Designing a minibinder for a bacterial L-dopachrome isomerase

The target is a bacterial L-dopachrome isomerase: MPLISLKTSVEIPENKREALLSELSKIVAESTGKPEQYVMAIIETADFMMGGHPSMAAFADVRGIGGINRETNAKISEKLCALLESRLSISPQRVYINFTDIPASNWGCNGSTFG

The starting binder is: GKKETLEILEEMEKNLDKYSQASEFNKYAYLTWDLGEPMAKEAIKLQEVLDNPKASKEEKKKALKKFITTAIASLKSQ

The two are predicted to dock like this:
């Protein structure tokens, strides 16, 4: 079950939100090799301060049951930074990403867990 | 769309003092989605100027005006 949760200071107009969510979901599915039907993507806006500057920034929290490793993480980082630069004018230098490998028993779904 | 983007750019041109503040310009960073990747890079360059505490108010307004002029020209060539 991969998750990508994106926070950014860039306001995303209503008519572009689904397209952005779709692109995030595809980046994760393609990079991890996991079926897109298991991907959850979230976007939200937030106020940012980074390096003492309120400039455009983004923080992504990427979690999965497996599929979190050096090679996959680098692919996601590259594709996400390119997406945010082209769509939202966010410098890659102001995009940070956490990657967390989650034990299956620590991921709840449908009233139970995967583990 | 292009028409709404042009209206926003023209409003910014009329209010350079307001929109040369980073917090005000940043609300419209999404405009580059419609303007294209070359303008996304220009928006990033503008943000670097607007965030520079050593840049004067005049320098920030000049950088914003240059961005607006380039963006409007880009829209008209499409």
């Amino acid at each position: 079950m991969p998750l990508i949760s994106l926070k950014t200071s860039v306001e995303i107009p209503e008519n572009k939100r689904e397209a952005l969510l779709s692109e995030l979901s595809k980046i994760v599915a393609e990079s991890t090799g996991k079926p897109e039907q298991y991907v959850m993507a979230i976007i939200e806006t937030a106020d940012f301060m980074m390096g003492g500057h309120p400039s455009m920034a983004a923080f992504a929290d990427v979690r999965g049951i497996g599929g979190i490793n050096r090679e996959t993480n680098a692919k996601i980082s590259e594709k996400l930074c390119a997406l945010l630069e082209s769509r939202l004018s966010i410098s890659p230098q102001r995009v940070y990403i956490n990657f967390t490998d989650i034990p299956a028993s620590n991921w709840g779904c449908n009233g139970s867990t995967f583990g | 769309g292009k028409k709404e983007t042009l209206e926003i750019l023209e409003e910014m041109e009329k209010n350079l003092d307001k929109y040369s503040q980073a917090s005000e310009f940043n609300k419209y960073a999404y405009l580059t989605w419609d303007l294209g990747e070359p303008m996304a890079k220009e928006a990033i360059k503008l943000q670097e100027v607007l965030d520079n505490p050593k840049a004067s108010k005049e320098e920030k307004k000049k950088a914003l005006k240059k961005f607006i002029t380039t963006a409007i020209a880009s829209l008209k060539s499409q």

All structures and binding outcomes here come from computation, and none has been measured.

What happens when the binder's third helix takes both T32S and W33M?

Prediction: affinity rises sharply. W33 lay across target K16, A19, L20, R87 and L88. The slimmer M33 touches only K16 and R87, but forms a backbone-to-backbone hydrogen bond with R87. Binder S32 keeps the threonine's hydrogen bond to target S89 and also meets R87. Smaller side chains may let the helix settle closer. This candidate becomes the working design.

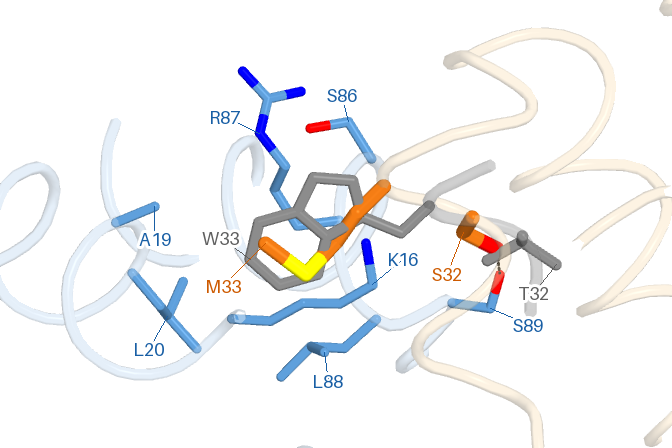
W33M and T32S near target K16, L20, R87 and S89, with old side chains gray, new ones orange and target residues blue. Dashes in these pictures mark polar contacts in a single prediction; the discussion ignores those that don't recur across predictions.

How does the binder respond to A29S in the third helix with Q47R in the fourth?

Prediction: affinity rises. S29 gives up alanine's contact with target V10 but hydrogen-bonds to the L88 backbone. R47 keeps glutamine's contacts with target M56 and the S89 backbone, and adds a bond to the S89 side chain, which binder S32 releases. The new polar contacts plausibly help, though the credit cannot be divided. Both substitutions join the working design.

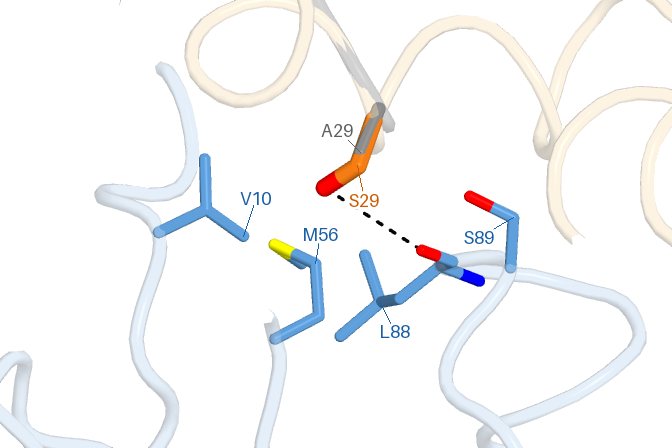
A29S beside target V10, M56, L88 and S89.

What does N26A, in the third helix, do?

Prediction: a steep fall in affinity. Asparagine and alanine both rest against target M56, and binder S32 even regains its bond to S89, so the contacts do not explain the loss. N26 stays.

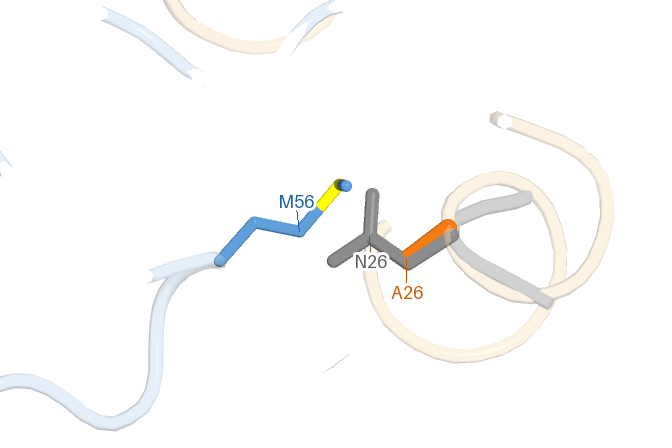
N26A next to target M56.

What about E4N in the first helix, together with G36Q in a loop?

Prediction: affinity falls a long way. Binder E4 only grazed target N15, as G36 did S86, and neither replacement makes a lasting contact. The interface offers little explanation, although the loop may need glycine's flexibility to turn. The pair is dropped.

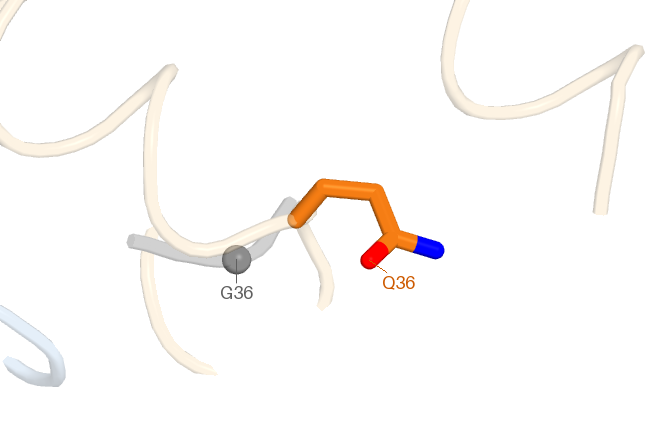
G36Q, with no target residue near enough to draw.

How do E37D and D51L, at opposite ends of the fourth helix, fare?

Prediction: this candidate's affinity falls. E37 lay against target S86, near the like-charged E85, while the shorter D37 hydrogen-bonds to S86. Leucine cannot reproduce D51's hydrogen bond to target S55 and hardly reaches it. That loss may outweigh the gain, and binder S32 and K41 also slip off L88 and E85. Neither substitution is kept.

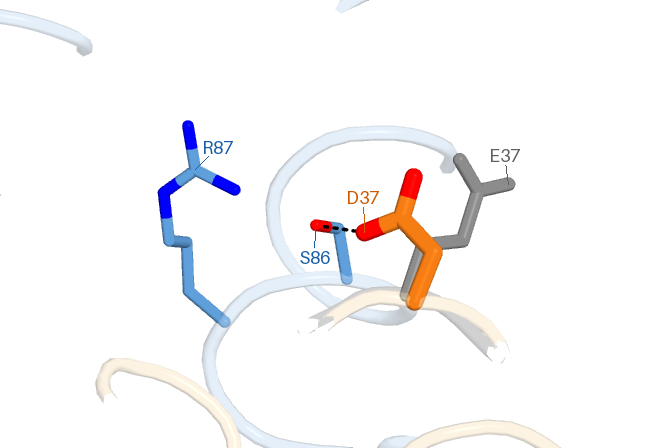
E37D near target S86 and R87.

What follows from combining Y30E with E37Q?

Prediction: affinity drops sharply, and no reliable bound arrangement emerges. Binder Y30 had covered target P13 and K16, a surface that probably suits a ring better than a carboxylate. E37Q removes a like charge near target E85, but its own effect cannot be separated. The working design stands.

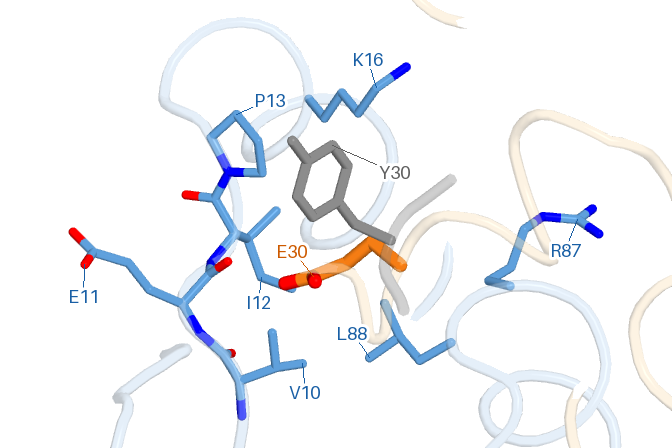
Y30E laid onto the earlier design's pose, near target P13 and K16.

Suppose M33W alone puts the original tryptophan back?

Prediction: affinity falls. Tryptophan keeps methionine's contacts with target K16 and R87, including the backbone bond, and adds L20 and L88. Touching more of the target is therefore no guarantee of improvement, and the flexible methionine may simply fit with less strain. M33 remains.

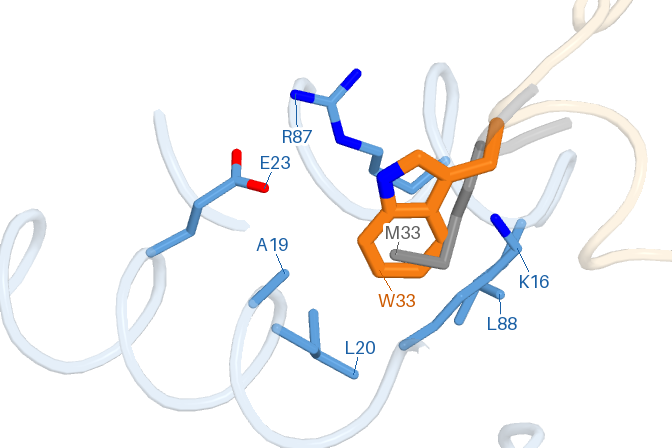
M33W among target K16, L20, R87 and L88.

And tryptophan one helical turn away, as S29W?

Prediction: a large fall in affinity, with no dependable placement on the target. Serine sat by target M56 and bonded to the L88 backbone. Tryptophan lacks that hydroxyl and is probably too bulky for the space, so it is set aside.

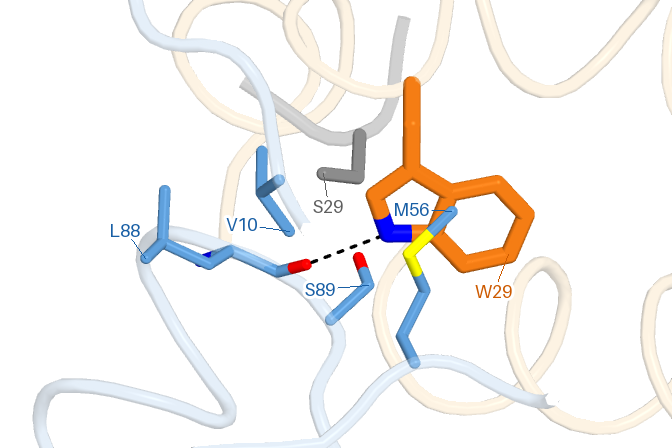
S29W beside target V10, M56, L88 and S89.

What do K41E and I44A do in the fourth helix?

Prediction: affinity falls steeply, and the binding mode becomes uncertain. Binder K41 lay against target E85, where glutamate would bring two negative charges together. I44 spanned target E85, S89 and S91, a surface alanine could hardly cover. Either change could be responsible, and neither is retained.

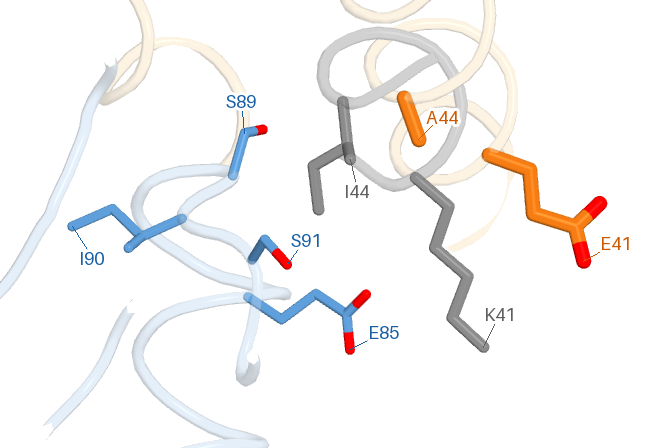
I44A and K41E facing target E85, S89 and S91.

How about two new acidic residues, S29D and A43E?

Prediction: affinity is far lower, and the complex cannot be modelled with confidence. Aspartate would put a charge where S29 bonds to the target's L88 backbone, and it cannot donate a hydrogen bond as serine does. Binder A43 only brushed target S89, so glutamate might crowd that spot. Both are discarded.

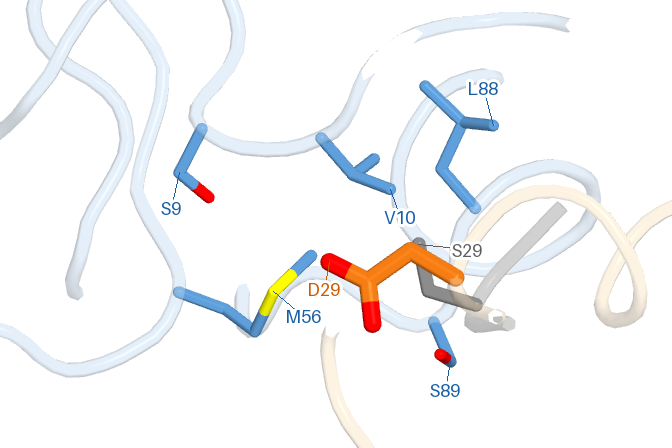
S29D laid onto the earlier design's pose, near target V10, M56 and L88.

What results from N26D paired with S29A?

Prediction: affinity falls. D26 meets target M56 just as asparagine did. A29 recovers contact with target V10 but loses the L88 backbone bond, and binder S32 takes over from R47 in bonding to the S89 side chain. This is consistent with a useful hydroxyl at position 29, though the new charge at 26 may also matter. N26 and S29 stay.

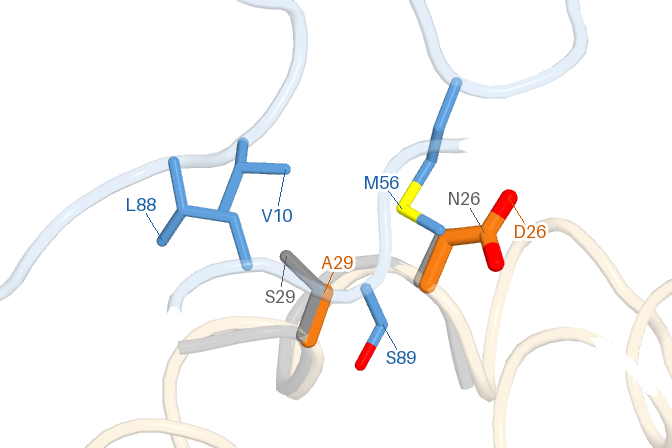
S29A and N26D near target V10, M56, L88 and S89.

What does D51E, one extra methylene in the fourth helix, change?

Prediction: affinity rises. Both acids hydrogen-bond to target S55, so the contacts alone do not account for the gain. The longer side chain may reach more comfortably, and glutamate generally suits a helix better than aspartate. E51 enters the working design.

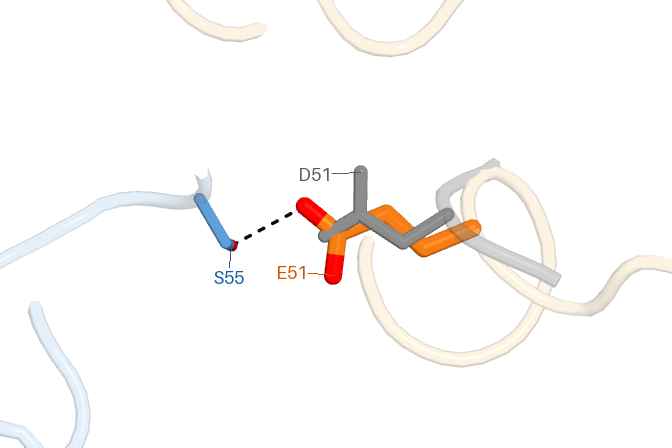
D51E beside target S55.

What if that position then takes E51Q?

Prediction: affinity falls. Glutamine has about the same reach and still bonds to target S55. The difference probably lies in the charge, since a carboxylate is usually a stronger hydrogen-bond acceptor than an amide. E51 is kept.

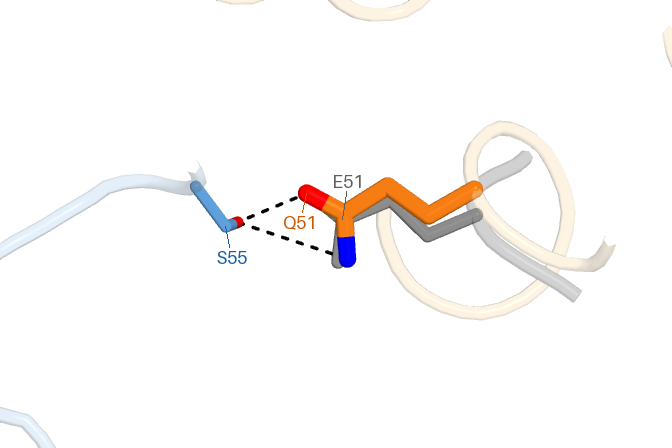
E51Q beside target S55.

Where do M33E and R47D together lead?

Prediction: to a large fall in affinity and no credible bound structure. Binder M33 had rested on target K16 and R87, and R47 had reached M56 and S89. Glutamate might seem a match for those basic neighbors, but methionine probably uses their hydrocarbon stems, while aspartate lacks arginine's length and donor groups. With the cause unresolved, both are left behind.

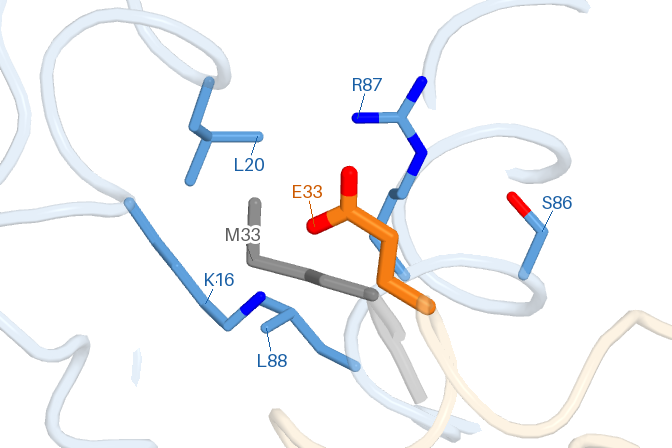
M33E near target K16, L20, R87 and L88.

How does the binder take D34S with R47T?

Prediction: affinity falls heavily. Binder D34 formed a salt bridge with target K16, which serine scarcely touches. T47 loses arginine's bonds to target S89 and only skims M56. Binder S29 and S32 pick up contacts, but these apparently cannot make up for weakening both sites. The working design is unchanged.

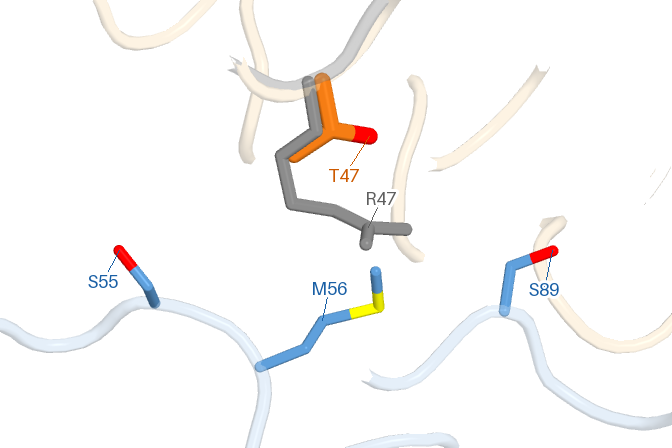
R47T near target S55, M56 and S89.

What comes of Y30E with E51T?

Prediction: a steep drop in affinity, without a trustworthy placement. The binder again loses the ring that covered target P13 and K16, and threonine may be too short to reach S55 as E51 did. Y30E is common to this candidate and an earlier one that fared similarly, which makes it a suspect. Neither substitution is adopted.

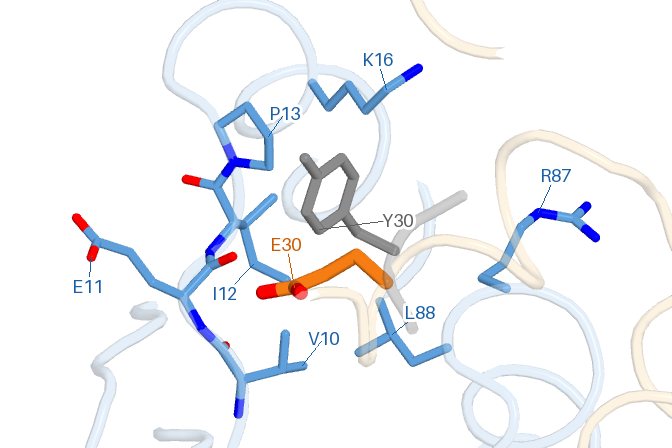
Y30E laid onto the earlier design's pose, by target V10, P13 and K16.

What is the effect of reversing a single charge with R47E?

Prediction: affinity falls. Glutamate still lies against target M56 but loses arginine's hydrogen bonds to the S89 backbone and side chain. Binder S32 and the A40 backbone bond to S89 instead, without making up the difference. Length alone seems insufficient here, so R47 stays.

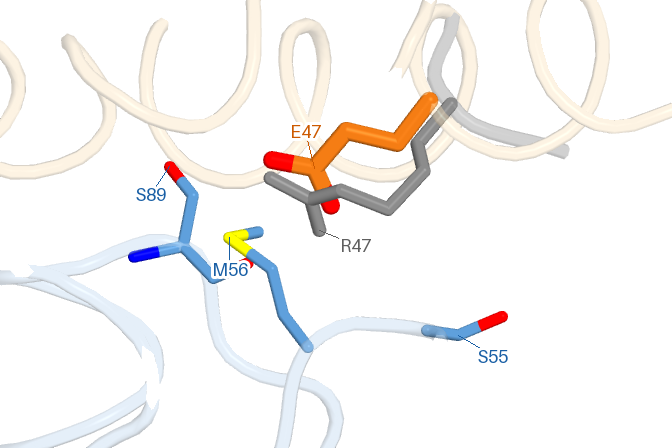
R47E near target S55, M56 and S89.

What does Y30E do on its own?

Prediction: affinity falls sharply, and again no bound arrangement is convincing. This substitution is thus enough to cause a loss like those in both pairs that contained it. A possible attraction to target K16 apparently cannot replace tyrosine's broad contact with P13 and K16. Y30 is retained.

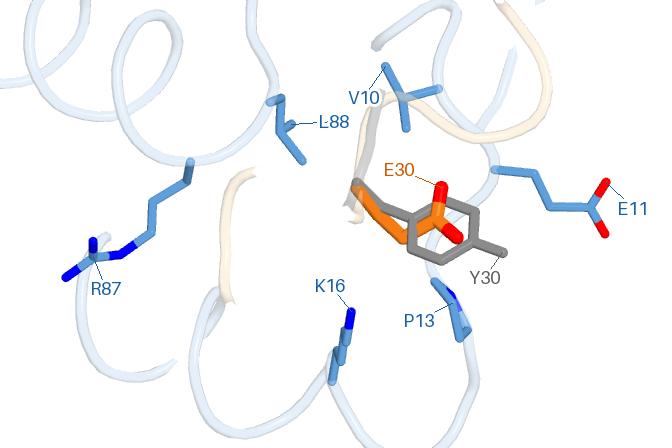
Y30E near target V10, E11, P13 and K16.

The best design overall carries A29S, T32S, W33M, Q47R and D51E. Its interface is confidently modelled, and its predicted affinity is far above that of the start.

Its sequence is: GKKETLEILEEMEKNLDKYSQASEFNKYSYLSMDLGEPMAKEAIKLREVLENPKASKEEKKKALKKFITTAIASLKSQ

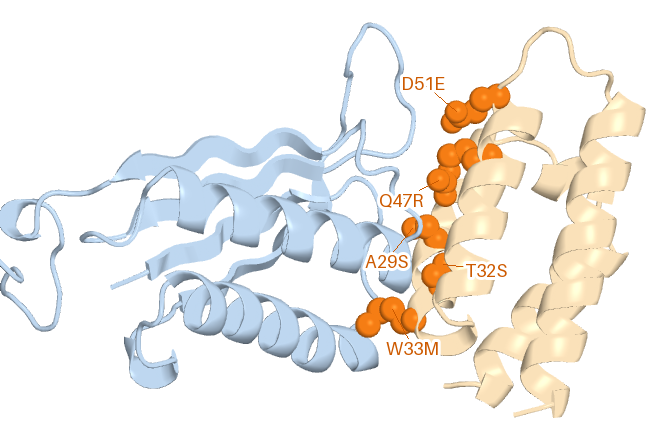
The final complex, with the target pale blue, the binder pale orange and the side chains that differ from the start as orange spheres.

For this target, the predictions favor a binder whose third and fourth helices meet the stretch from E85 to S91, with support at P13 and K16 and at S55 and M56. Single substitutions give the firmest guidance. They favor tyrosine at binder position 30 over target P13 and K16, methionine at 33 against K16 and R87, arginine at 47 bonding to S89, glutamate at 51 reaching S55, and asparagine at 26 beside M56. Position 29 appears to need a small residue, with serine able to bond to the L88 backbone.

Paired substitutions suggest, less firmly, keeping the binder's small S32, acidic D34 opposite target K16, basic K41 by E85, hydrophobic I44 over E85, S89 and S91, and G36 in the loop. The predictions disfavor tryptophan at 29 or 33, glutamate at 30 or 47, alanine at 26, and removing the charge at 51.